# Design review: a minibinder against pyruvate carboxyltransferase

The target is a pyruvate carboxyltransferase from Pseudomonadota, possibly one domain of a larger protein. The starting design is a helical minibinder of 67 residues.

Target sequence: MTQETSDRPRVIVREVGPRDGLQNARAVMATADKLAWIAALVAAGLREMEVASFVPPALMPQMADAAEVTARVRATHPDLHAVVLAPNMKGVEAAIAAGATTIILPVSASEAHSQANLRRSRAEQVAAVADIVTRLHDGGPGRPRIEAGISTAFGCSRQGVVPERDVIDTAVALARAGADAVALADTLGYATPRQVRRLVRAVRAELGAVPLGNLHLHDTLGTGLANVLAGLEEGVRGFDAAHGGLGGCPFAPGSVGNVTTEDLVYLLESEGFDTGIDLDRLIRARELLSAGLPGEALHGRVAAAGIPPTWHMAG

Starting binder: DEERERLLGILIEKFYEKFGDDATEEELQAAIDAFDQMYKAGWFGDNPADNESLLFQLVNMVYSRFR

The site on the target has two main parts. One is a nonpolar stretch from Phe54 to Leu59, mostly loop, with Asn88 to Gly91 nearby. The other runs from helical Gln115 to Leu118 into a loop carrying Arg119 and Arg120.

All structures here are computed, as is every verdict on whether a swap strengthens, weakens or maintains binding; nothing is measured. Each step modifies the best design so far, the incumbent, and is compared with it.

## 1. Ser53Asn

Ser53, in the binder's third helix, hydrogen-bonds to the backbone of target Leu118. With asparagine in its place, predicted affinity falls sharply, and the starting design stays.

Asn53 rests against Leu118 without the hydrogen bond, and binder Gln57 loses contact with that leucine. The longer amide probably cannot reach the backbone with the geometry of a short hydroxyl side chain.

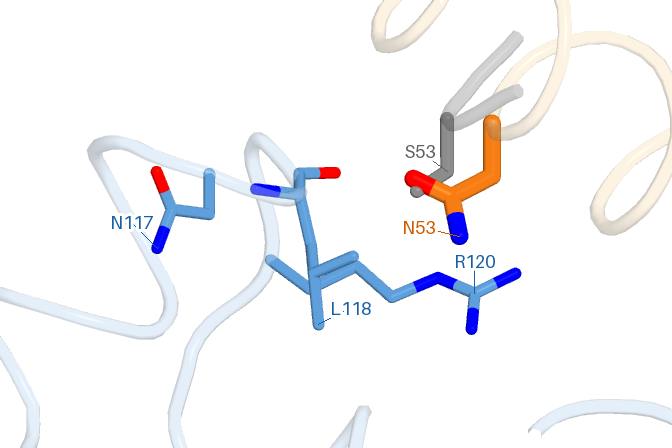
Ser53Asn beside target Asn117, Leu118 and Arg120, with the old side chain in gray, the new one in orange and target residues in blue. Throughout, dashed lines are the polar contacts of just the one model drawn; the text goes by what most predictions agree on, which may be fewer bonds.

## 2. Gln37Met and Gln57Asp

Binder Gln37, in the second helix, touches target Ala58 and hydrogen-bonds to its backbone. Binder Gln57, in the third, lies against target Leu118. Together the swaps are predicted to be strongly deleterious and are dropped.

The variant has no reliable modelled position on the target. Methionine gives up a hydrogen-bonding group, while aspartate brings charge near a leucine; either could be responsible.

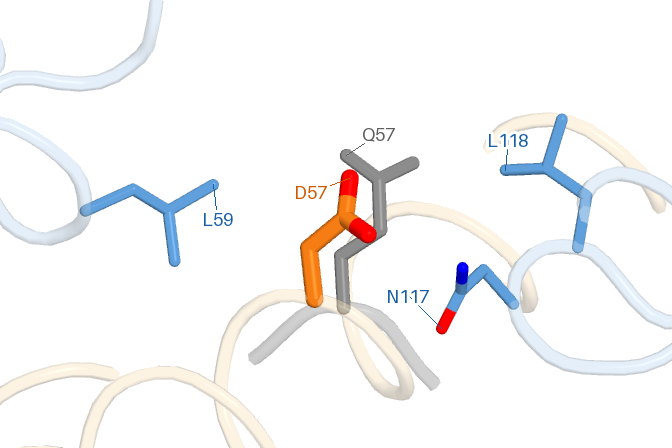
Gln57Asp with target Leu59, Asn117 and Leu118.

## 3. Leu58Asn

Leu58, on the binder's third helix, contacts target Leu59. Predicted affinity rises with asparagine, making this design the incumbent.

Asn58 only grazes Leu59. Elsewhere, binder Leu54 gains contact with target Pro56, while binder Gln57 leaves target Leu118. A small shift in how the helix sits may account for the gain, rather than any attraction of the asparagine itself.

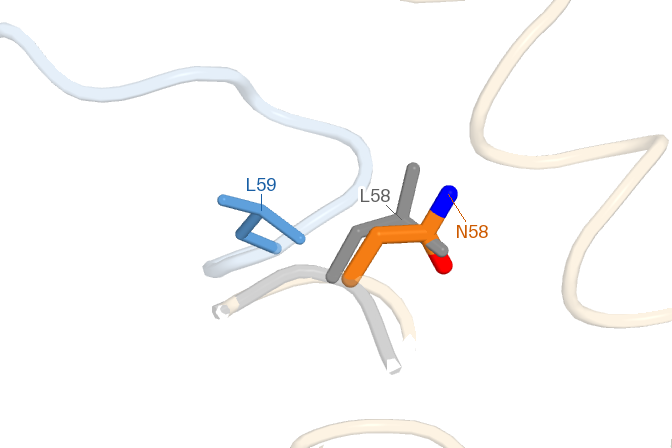
Leu58Asn next to target Leu59.

## 4. Trp43Met

Trp43, in a binder loop, lies against target Phe54, Val55, Pro56, Pro57, Lys90 and Gly91. Replacing it with methionine brings a steep fall in predicted affinity, so tryptophan stays.

The complex can no longer be modelled with confidence. Methionine is hydrophobic, but its thin, flexible chain probably cannot cover the surface that the flat indole spans.

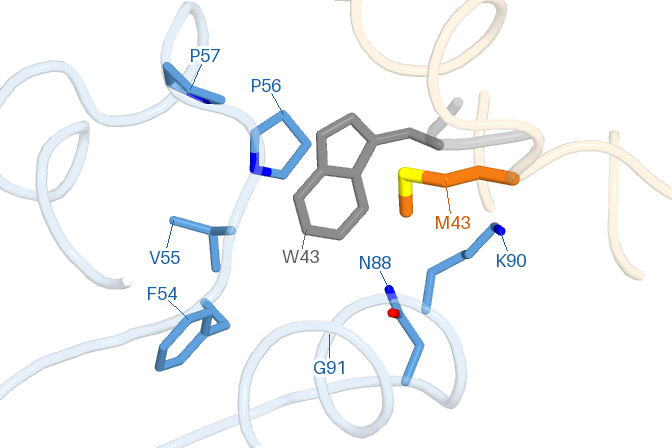
Trp43Met among target Phe54 to Pro57, Asn88, Lys90 and Gly91.

## 5. Trp43Leu

The same binder tryptophan, bridging the target's Phe54 stretch and Lys90 and Gly91, now becomes leucine. This swap is predicted to be severely deleterious, and the incumbent holds.

Again no dependable binding arrangement emerges. That both aliphatic replacements fail suggests a need for the ring's size and shape as well as its hydrophobicity.

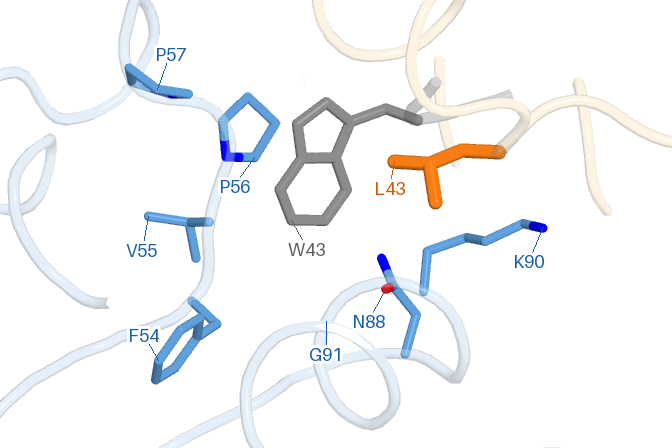
Trp43Leu among target Phe54 to Pro57, Asn88, Lys90 and Gly91.

## 6. Leu54Glu

Leu54, in the binder's third helix, sits against target Pro56. With glutamate there, predicted affinity falls a long way, and the swap is discarded.

The binder's placement becomes uncertain. A likely cause is the cost of stripping water from a carboxylate beside a proline ring, which offers no compensating charge.

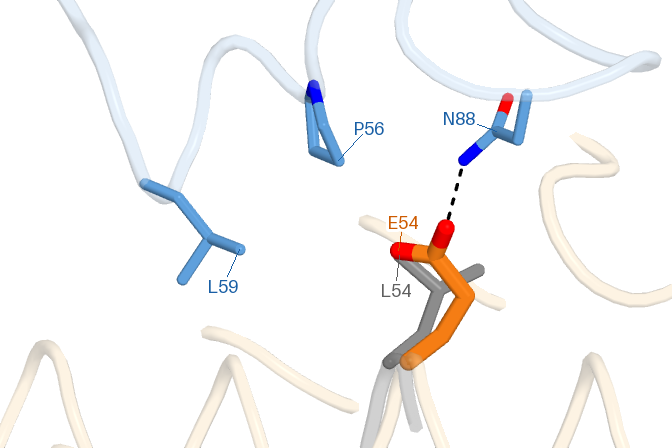
Leu54Glu near target Pro56, Leu59 and Asn88.

## 7. Ala34His and Met61Ile

Binder Ala34, in the second helix, just brushes target Ala58, and binder Met61, in the third, contacts target Leu59. The pair is predicted to be deleterious and is not kept.

His34 now lies against Ala58, Ile61 still meets Leu59, and binder Asn58 gains contact with Leu59 too. These contacts do not explain the loss, and neither swap can be singled out.

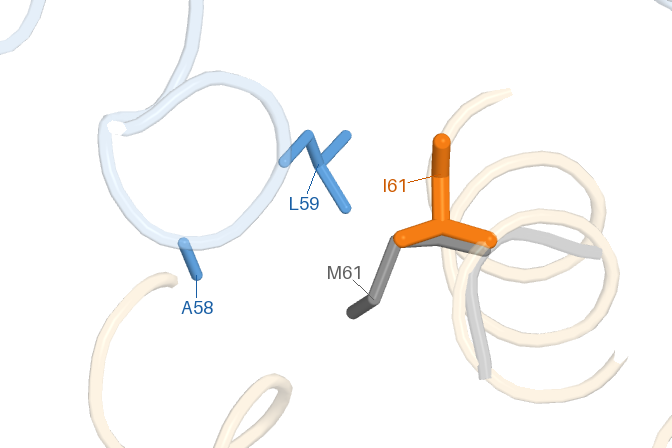
Met61Ile beside target Ala58 and Leu59.

## 8. Ser53Thr

Binder Ser53, hydrogen-bonded to the backbone of target Leu118, becomes threonine. The swap is predicted to be beneficial and enters the incumbent.

Thr53 keeps that bond, nestles against Leu118 and adds a hydrogen bond to target Arg120. The backbone of binder Ala49 also bonds to Arg120, and binder Gln57 bonds to the backbone of target Asn117, although binder Asn60 loses its bond to the backbone of target Ala116. Threonine probably suits the site because, unlike asparagine, it preserves the short hydroxyl, while adding a methyl group beside a leucine.

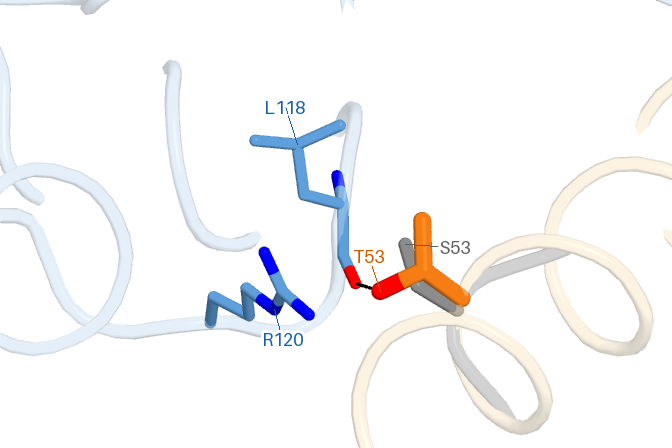
Ser53Thr with target Leu118 and Arg120.

## 9. Phe56Tyr and Asn58Leu

Phe56, in the binder's third helix, covers target Ala116 to Arg119, while binder Asn58 skims target Leu59. Predicted affinity is essentially unchanged by the two swaps, and neither is adopted.

Tyr56 keeps the ring's contacts and adds a hydrogen bond to the Ala116 backbone. The restored Leu58 makes only marginal contact with Leu59. The effects may cancel, or the advantage of Asn58 may have faded in this background.

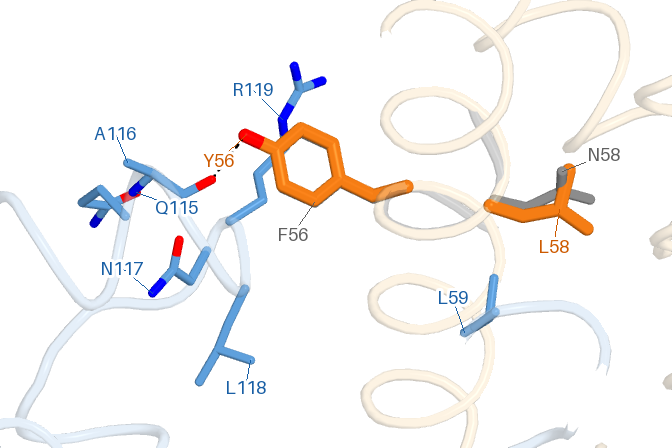
Phe56Tyr and Asn58Leu with target Leu59 and Gln115 to Arg119.

## 10. Lys14Leu and Gln37Glu

Lys14, in the binder's first helix, holds a positive charge close to target Arg119. Binder Gln37 touches target Ala58. Predicted affinity rises, and both swaps are carried forward.

Leu14 lies against Arg119, and binder Glu52 gains close contact and a salt bridge with that arginine. Glu37 still touches Ala58, while binder Thr53 loses its bond to target Arg120. Relief of charge repulsion is a plausible reason, though the two swaps are not separated.

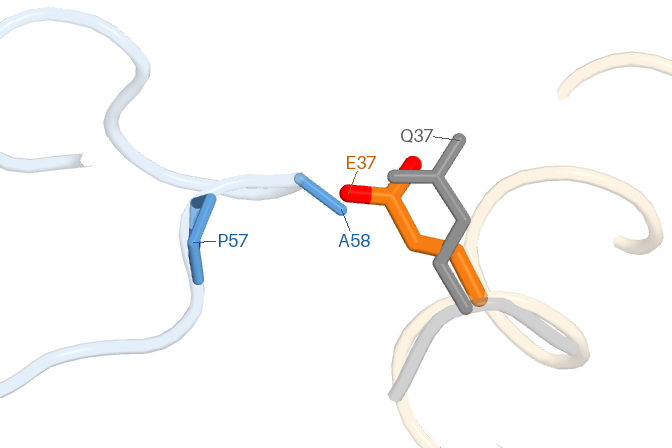
Gln37Glu beside target Pro57 and Ala58.

## 11. Phe44Ala

Binder Phe44, next to Trp43 in the loop, makes only glancing contact with target Lys90. Alanine is predicted to be deleterious, so phenylalanine remains.

Ala44 has the same faint contact, leaving the loss unexplained at the interface. The larger side chain may support the binder's own loop.

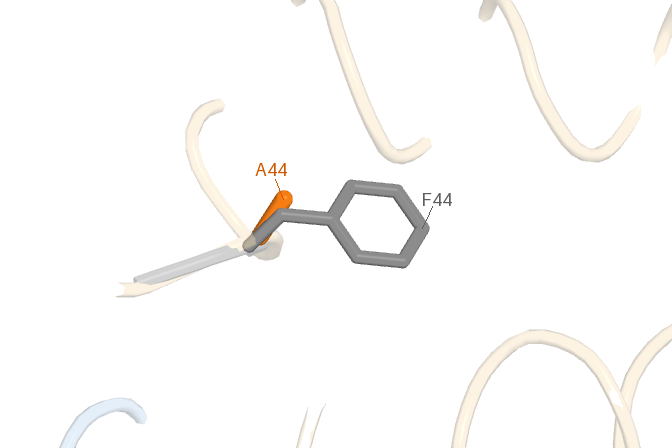
Phe44Ala, with no target residue close enough to be drawn.

## 12. Glu17Asn

Glu17, on the binder's first helix, forms a salt bridge with target Arg119. The swap to asparagine is predicted to be neutral and is not taken up.

Asn17 has no consistent target contact, and binder Glu52 loses its close fit against Arg119 but retains its salt bridge. That remaining charge pair may make Glu17 dispensable.

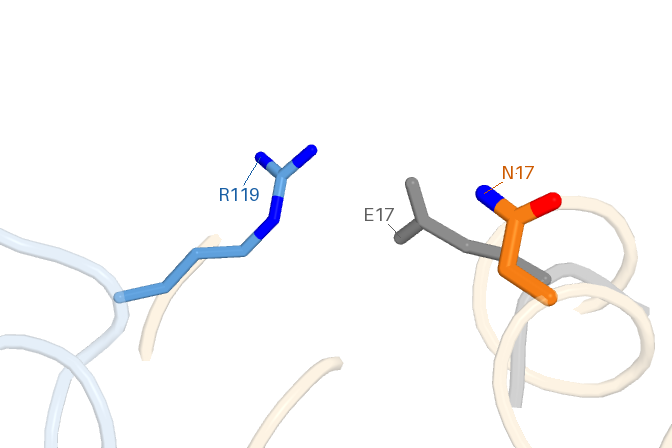
Glu17Asn near target Arg119.

## 13. Phe44Gln and Asp50Val

Binder Phe44 grazes target Lys90, and Asp50, in the binder's third helix, forms a salt bridge with target Arg120. Predicted affinity falls heavily, leaving the incumbent in place.

No trustworthy model of the complex results. Valine cannot pair with arginine, and glutamine may weaken the binder's loop, but their shares of the loss are unknown.

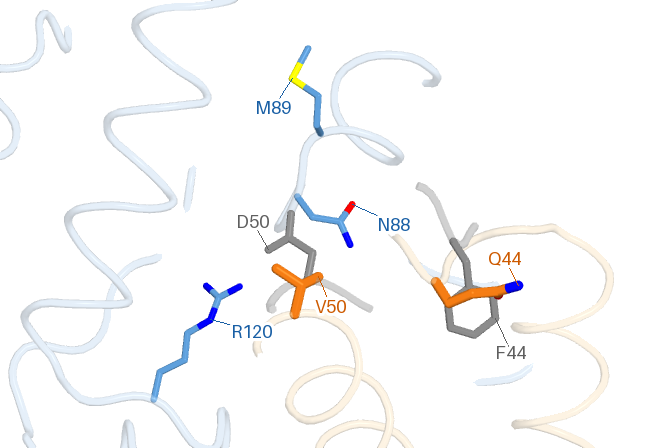
Asp50Val and Phe44Gln with target Asn88, Met89 and Arg120.

## 14. Leu14Glu and Ala49Gln

Binder Leu14 contacts target Arg119, and Ala49, in the binder's third helix, bonds through its backbone to target Arg120. In combination the swaps are predicted to be neutral, and the incumbent stands.

Glu14 forms a salt bridge with Arg119, while Gln49 lies along Arg120 and hydrogen-bonds to target Glu124. However, binder Glu17 and Glu52 both lose their salt bridges to Arg119. The arginine seems to trade partners with no net gain.

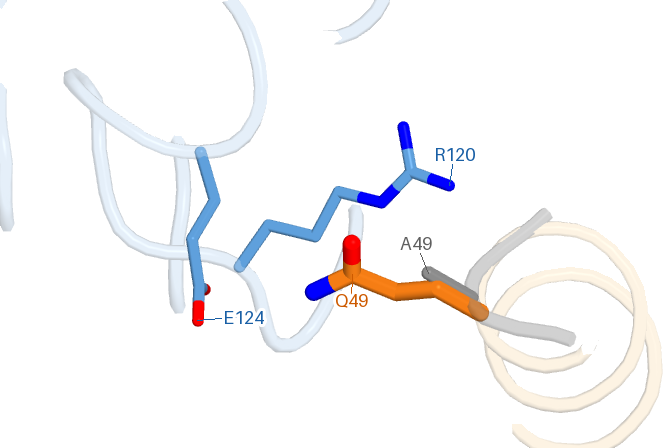
Ala49Gln with target Arg120 and Glu124.

## 15. Phe44Leu

Binder Phe44, lightly touching target Lys90, becomes leucine. Predicted affinity holds about level, and the swap is left out.

Leu44 makes no persistent target contact. Binder Glu37 gains a hydrogen bond to the target Ala58 backbone, binder Thr53 regains one to target Arg120, and binder Asn58 meets target Leu59, while binder Met38 leaves Ala58. Since leucine is tolerated and alanine is not, hydrophobic bulk here probably serves the binder's own structure.

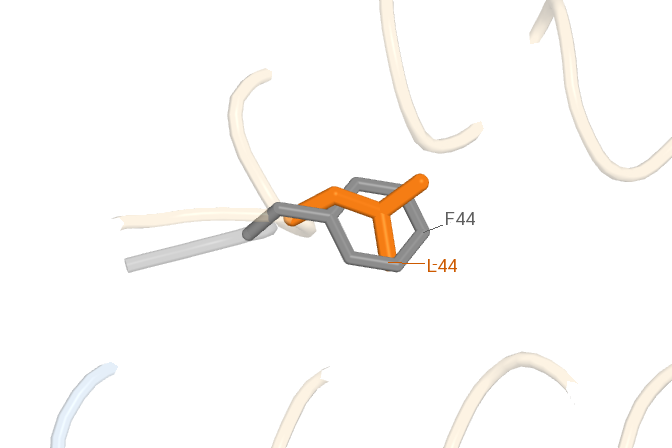
Phe44Leu, with no target residue near enough to show.

## What this target wants from a binder

The best design is the incumbent from step 10, carrying Lys14Leu, Gln37Glu, Ser53Thr and Leu58Asn. Its predicted affinity is far above that of the start, and its interface is modelled with confidence.

Final binder: DEERERLLGILIELFYEKFGDDATEEELQAAIDAFDEMYKAGWFGDNPADNETLLFQNVNMVYSRFR

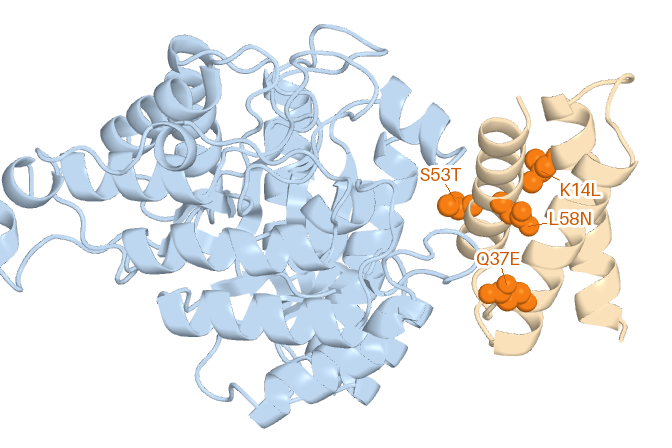
The final complex, with the target in pale blue, the binder in pale orange and side chains that differ from the start as orange spheres.

On the target's nonpolar stretch, the predictions favor the broad ring of binder Trp43 and a hydrophobic side chain at binder position 54, against target Pro56. Binder Met38 and Met61 complete this face, though neither is tested alone. Behind it, binder position 44 appears to need a bulky nonpolar residue.

Along target Ala116 to Arg119, they favor threonine at binder position 53, bonded to the Leu118 backbone. Both aromatic rings tried at binder position 56 cover this segment, and binder Gln57 bonds to the target Asn117 backbone. The favored design meets target Arg119 and Arg120 with binder Glu52 and Asp50 and has no positive charge at binder position 14; further acidic partners for Arg119 seem to add little.

The predictions argue against smaller aliphatic residues at binder position 43, glutamate at 54, asparagine at 53 and alanine at 44. Losing Asp50 or putting aspartate at 57 also warrants caution, although each is seen only alongside another swap.